The target is an AraC effector-binding domain-containing protein from Filomicrobium.

Target sequence: MSVGLVYLRPKQITCTRVSGNGTVAARTAWQRIEAWLQRNAISGLVTTRYGLEFGPAMTESYHGNSYIACVEIDGIRKLPPLDDCPFDRLPGGAFARSRFVGPCAEISAAFASIQSHLAGTNHYAADRSRPLITIFLDPPDFSAPTTVKTDLLIPVATQSRNAA

Starting nanobody, numbered sequentially: QVQLVESGGGLVQAGGSLRLSCAASGRISSSYVMGWFRQAPGKERDIVAAIILSGGSTYYADSVKGRFTISRDNAKNTVYLQMNSLKPEDTAVYYCNAGEWIPLDGDEPDSWGQGTQVTVSS

Computed backbone of the complex, before any changes:
Amino acid sequence: MSVGLVYLRPKQITCTRVSGNGTVAARTAWQRIEAWLQRNAISGLVTTRYGLEFGPAMTESYHGNSYIACVEIDGIRKLPPLDDCPFDRLPGGAFARSRFVGPCAEISAAFASIQSHLAGTNHYAADRSRPLITIFLDPPDFSAPTTVKTDLLIPVATQSRNAA
Amino acid sequence: QVQLVESGGGLVQAGGSLRLSCAASGRISSSYVMGWFRQAPGKERDIVAAIILSGGSTYYADSVKGRFTISRDNAKNTVYLQMNSLKPEDTAVYYCNAGEWIPLDGDEPDSWGQGTQVTVSS
């Protein structure tokens, strides 16, 4: 298992939130945003797709126990509204990043595996105020056992220069 | 592709101090992470410390917290590792790396520099 440290800049995005966890919430969120992209004829302008997972233990975060599908769209545009869009900027910061290649239904288990691995080393200090982020290198497909290439990002704590 | 040169290693007695330098040439993005790694003979290369160039946040391996400090000279594209209270276990070749990501374990970037040897005698 290969894990790297990455910094993700906050980015302008459009998103939709579905309460709950697991494949059902993720599938619903992606079906909603993809339908919205198609209705507005802007699917070809999407540069990056992100999945955000807010677990029940994220009480310091905005959205405990939800899945958020996000898209980064090329160019500055005024877009039609999308249901349950809680924010317009990707929450950035420092992450532990690992490549996952497999079915989308296995992404949650892959996150758990990476977190367990990091807890067994001295490289992991959790940042419980930020979501888990999936970057989809292939289009997400939560309805089929289709293999999808992803980067899985786990928030990590860092020190500011005034810390300690 | 960033070219990196490590310097500042040497022989020091336990309890001593050294300051390593990592000078970068070429393009450096504000989104880059820069870090120090070390490799003892027969062991894997491990992360020691990292700095996120946007904002200056730092990361340390537990084995060096409180003894090592990573810092950046904003004017010189140079990252430093101040190593205090050195122990024989810190003996290794020290490498720096930079990029949009750097390894935490297992995964290696496409290239490493020659490194700088640190030897801590008891």

Every structure and binding effect here is a computed estimate, not a measurement.

## Trial 1: P103A/G106T

Would the binder bind better or worse after P103A/G106T?

Prediction: Worse. These CDR3 substitutions remove a rigid proline and a flexible glycine. Neither design has a reliable pose, so contacts cannot explain the decline. The starting design remains the reference.

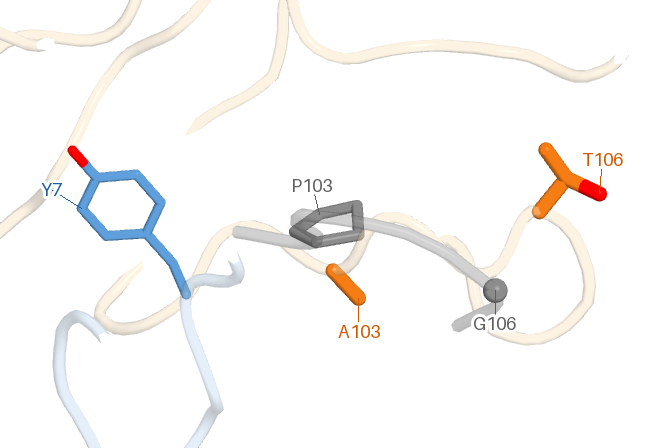
P103A/G106T near target Y7, with the old binder overlaid on the new pose, old side chains in gray, new in orange and target in blue. Here and below, any dashes link polar atoms that lie close in one sampled model; the text follows the consensus of the predictions, so the two can differ.

## Trial 2: P103F

How would P103F change the binder's engagement with the target?

Prediction: It weakens engagement. An aromatic ring at this CDR3 position still leaves the binder's placement uncertain, with no contacts to interpret. P103 stays.

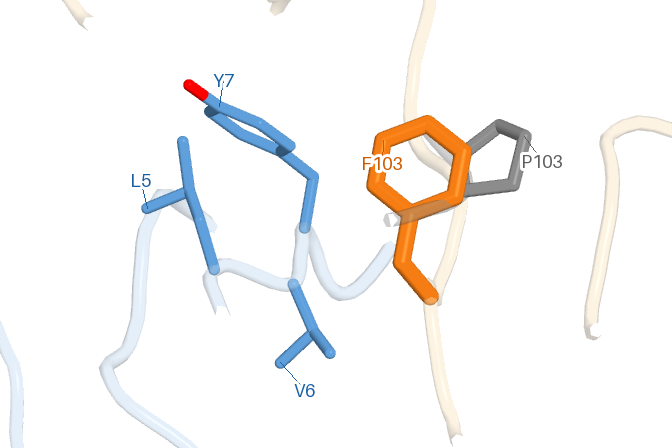
P103F near target L5, V6 and Y7, with the old binder overlaid on the new pose.

## Trial 3: D105S

Could D105S give the binder a tighter hold on the target?

Prediction: Yes, a far tighter hold. A credible pose emerges, in which S105 of CDR3 packs against target V3, pairs with its backbone and hydrogen-bonds to target H117. A small, neutral, polar side chain may fit best between this strand and helix. This design becomes the reference.

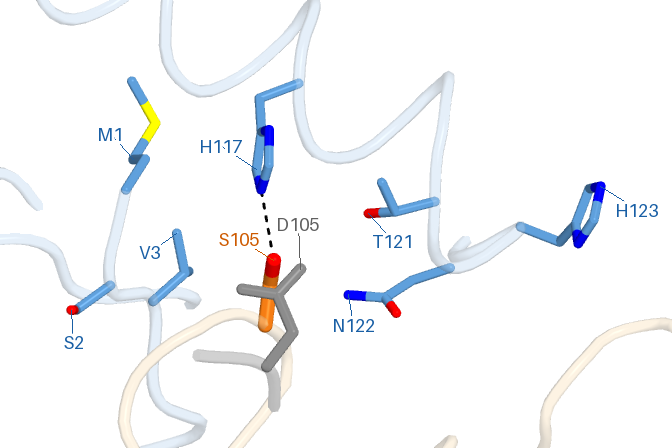
D105S with target V3, H117 and their neighbours.

## Trial 4: I52Y

How does I52Y affect the thermodynamic favourability of binding?

Prediction: It goes down sharply. In the reference, I52 of CDR2 packs against target Y7 and A94. With tyrosine there is no dependable pose, perhaps because the ring is too large for this hydrophobic spot. I52 stays.

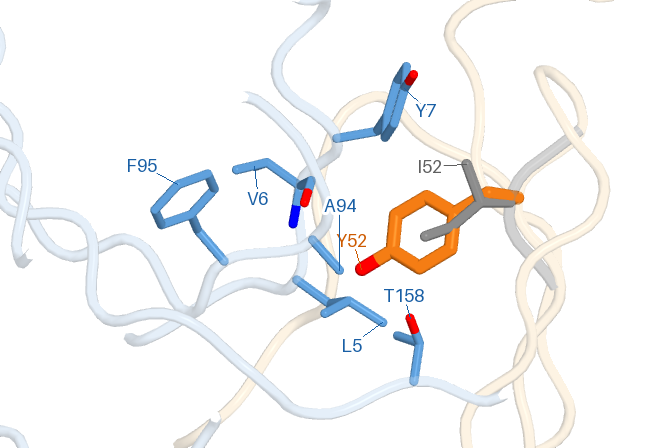
I52Y overlaid on the reference pose, near target Y7 and A94.

## Trial 5: G106V

Would binding be better or worse after G106V?

Prediction: Much worse. Binder G106 only brushes target M1 and S2, yet valine leaves the pose uncertain. CDR3 may need glycine's backbone freedom here, or lack room for a side chain. G106 stays.

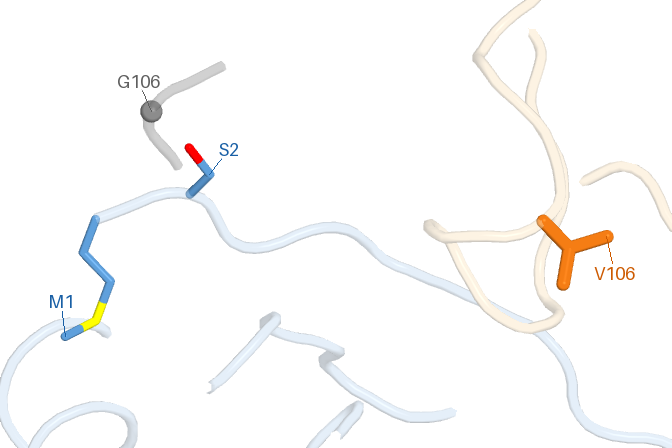
G106V overlaid on the reference pose, beside target M1 and S2.

## Trial 6: S31D

How would S31D change engagement with the target?

Prediction: It strengthens engagement. S31 of CDR1 only grazes target R9, whereas aspartate forms a salt bridge with it. Pairing opposite charges probably accounts for the gain, and S31D joins the reference.

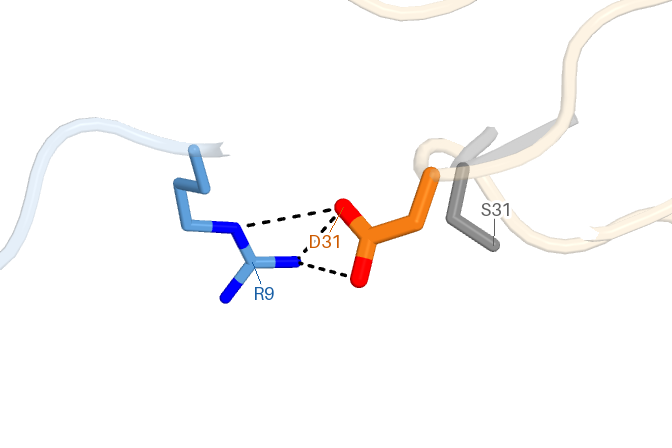
S31D beside target R9.

## Trial 7: Y59R/S105A

Could Y59R/S105A tighten the binder's hold?

Prediction: No, the hold is far looser. In the reference, Y59 of CDR2 packs against target H123 and V156 and hydrogen-bonds to the H123 backbone, while binder S105 bonds to target H117. Arginine lacks the aromatic ring and alanine the hydroxyl, so either could be why the pose becomes unreliable. Neither is kept.

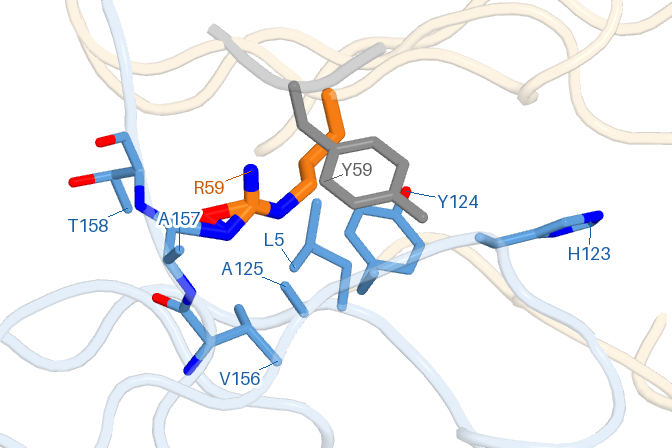
Y59R near target L5, H123 and V156.

## Trial 8: G106E

What does G106E do to the favourability of binding?

Prediction: It goes down steeply. The binder's light contact with target M1 and S2 gives way to an uncertain pose. Charged glutamate fares as poorly as hydrophobic valine, suggesting that losing glycine is itself the problem. G106 stays.

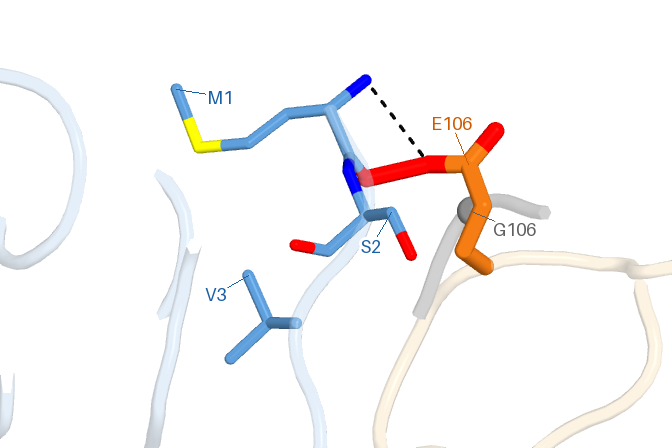
G106E near target M1, S2 and V3.

## Trial 9: D31F/Y59H

Would the binder bind better or worse with D31F/Y59H?

Prediction: Far worse. Phenylalanine cannot form the salt bridge to target R9, and the shorter histidine may not reproduce tyrosine's contacts with target H123 and V156. No trustworthy pose remains, and the two effects cannot be separated. The reference stands.

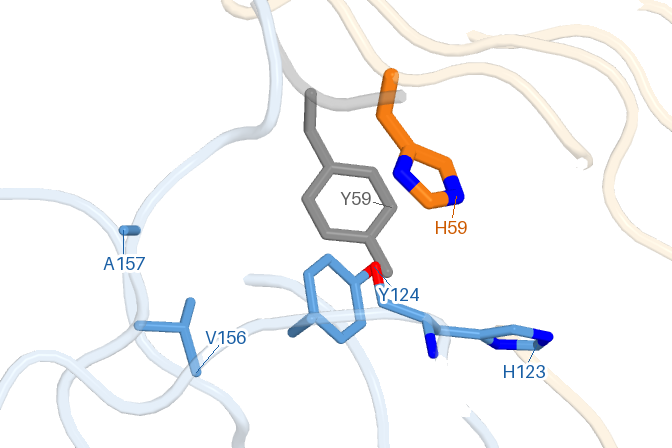
Y59H near target H123 and V156.

## Trial 10: E100V

How would E100V alter engagement?

Prediction: It greatly weakens engagement. E100 of CDR3 has only marginal contact with target L5, V6 and Y7, which does not explain why valine unsettles the pose. Glutamate might support the loop's shape. E100 stays.

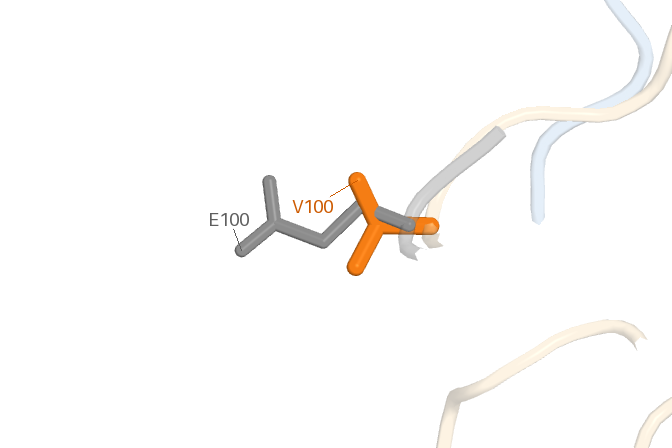
E100V overlaid on the reference pose, with no target residue close enough to draw.

## Trial 11: S105E

Could S105E give a tighter hold?

Prediction: No, a much looser one. Glutamate keeps the backbone pairing with target V3 and a hydrogen bond to target H117, but elsewhere binder Y60 loses its packing on target Q159. The longer, charged side chain may shift the binder, though the contacts hardly explain so large a drop. S105 stays.

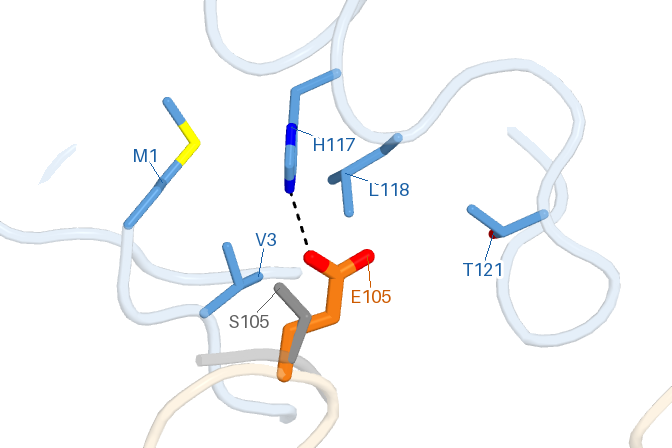
S105E with target V3, H117 and their neighbours.

## Trial 12: S57N

How is the thermodynamic favourability of binding affected by S57N?

Prediction: It is essentially unaffected. S57 of CDR2 skims the target loop from T158 to R161, while asparagine hydrogen-bonds to T158 and packs on Q159. These contacts may merely replace interactions with water. The reference keeps S57.

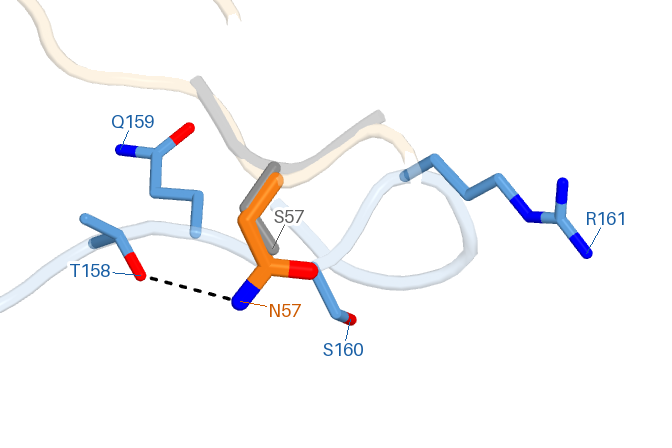
S57N beside target T158, Q159, S160 and R161.

## Trial 13: S105D

Would binding be better or worse after S105D?

Prediction: Worse. Restoring aspartate preserves the hydrogen bonds to target V3 and H117 and even adds packing on H117. Both acidic residues trail serine despite making these bonds, so their charge or extra bulk probably carries a cost. S105 stays.

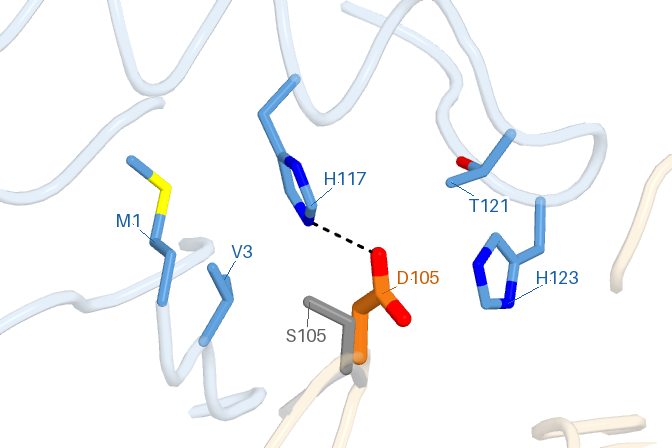
S105D with target V3, H117 and their neighbours.

## Trial 14: W101N/D107G

How would W101N/D107G change the binder's engagement?

Prediction: It strengthens engagement. In CDR3, W101 only grazes target G4, L5, V6 and R97, whereas N101 packs on V6. The backbone hydrogen bond between binder D107 and target S2 fades to a light touch with glycine. Elsewhere, binder Y59 gains packing on target L5, and binder I52 loses it on target A94.

Less bulk or more flexibility may help the loop settle, but neither substitution can be credited alone. Both enter the reference.

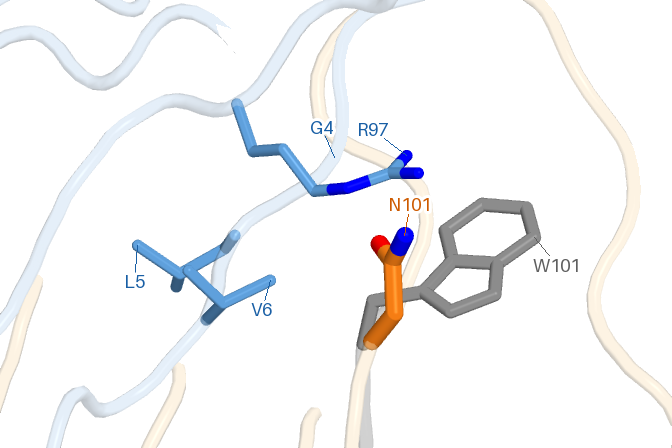
W101N near target G4, L5, V6 and R97.

## Trial 15: I102L

Could I102L tighten the hold on the target?

Prediction: No, the hold stays similar. Leucine keeps CDR3's backbone pairing with target L5 but loses isoleucine's packing there, and binder D46 stops packing on target H123. The backbone bond may matter more than the side chain's exact shape. I102 stays.

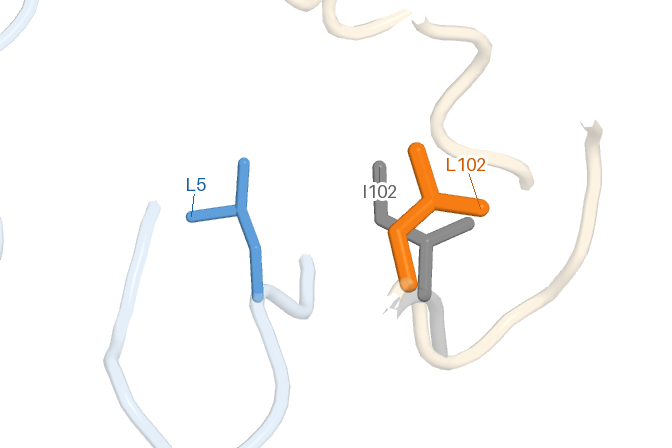
I102L beside target L5.

## Trial 16: G55K

What does G55K do to the favourability of binding?

Prediction: It goes down. G55 of CDR2 lightly touches target R161, while lysine packs on target Y7. Binder I52 regains target A94, but binder S54 and Y59 lose their packing on target Y7 and L5, respectively. The long side chain may displace its neighbours. G55 stays.

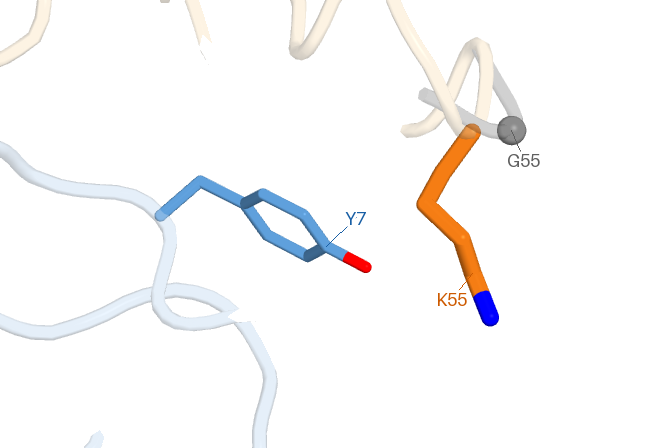
G55K beside target Y7.

## Trial 17: V33I/T58L

Would the binder bind better or worse after V33I/T58L?

Prediction: Worse. In CDR1, I33 adds target Y7 to valine's packing on L5 and V6. In CDR2, L58 packs on target Y7 and A94 but loses threonine's backbone pairing with Q159. Binder I47, S54 and Y59 also lose packing on target H123, Y7 and V156, respectively. The new contacts seem not to repay these losses, though either substitution could be responsible. Neither is kept.

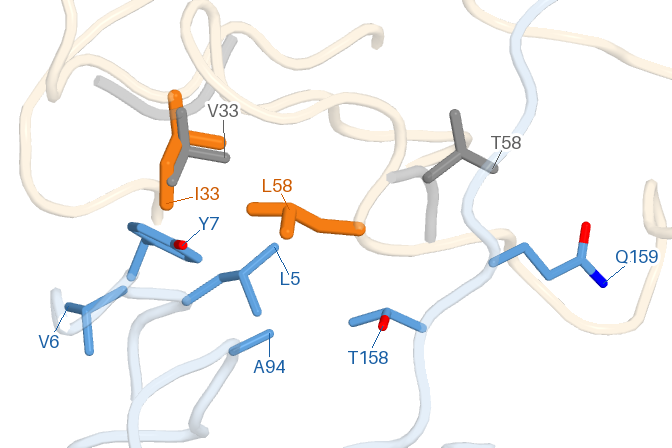
V33I/T58L near target L5, V6, Y7, A94 and Q159.

## Trial 18: D31N/I52R

How would D31N/I52R change engagement with the target?

Prediction: It weakens engagement severely. Asparagine removes the charge that pairs with target R9, and arginine puts a long, charged chain where isoleucine packs on target Y7. Either could explain why the pose becomes uncertain. The reference stands.

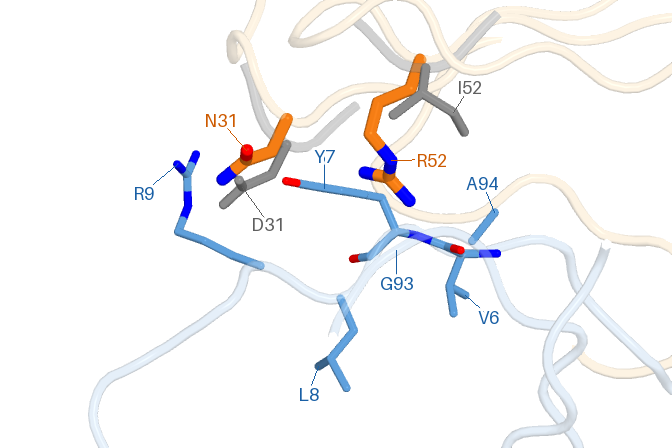
D31N/I52R overlaid on the reference pose, near target Y7, R9 and A94.

## What this target wants

The best design, from trial 14, carries S31D/W101N/D105S/D107G. It is predicted to bind far better than the start, with moderate confidence in its interface.

Final sequence: QVQLVESGGGLVQAGGSLRLSCAASGRISSDYVMGWFRQAPGKERDIVAAIILSGGSTYYADSVKGRFTISRDNAKNTVYLQMNSLKPEDTAVYYCNAGENIPLSGGEPDSWGQGTQVTVSS

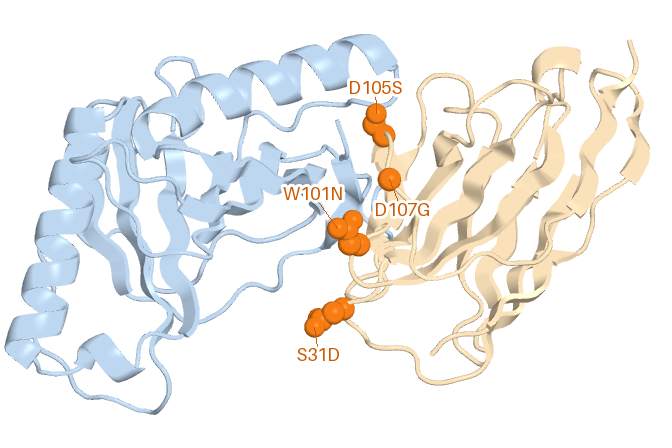
The final complex, with the target pale blue, the binder pale orange and side chains that differ from the start as orange spheres.

The predictions favor a CDR3 that runs along the target's first strand, with I102 pairing backbone to backbone with target L5, and L104 and S105 with target V3. Binder L104 also packs on target V3, G4 and A96. Position 105 does best with small, neutral serine facing target H117, and 106 with glycine. N101 and G107 help as a pair, while 102 accepts isoleucine or leucine.

Outside CDR3, the predictions favor an acidic residue at 31 for target R9, and the existing compact hydrophobic residues, V33 against target L5 and V6 and I52 against target Y7. Binder S54 hydrogen-bonds to Y7, and aromatic Y59 reaches target L5, H123 and V156. Binder T58 and Y60 meet target Q159, while framework D46, I47 and D62 contact the target's N122–H123 loop.

The models disfavor acids at 105, larger residues at 52, 55 and 106, and valine at 100. Extra contacts alone do not ensure better predicted binding, especially when established ones are lost.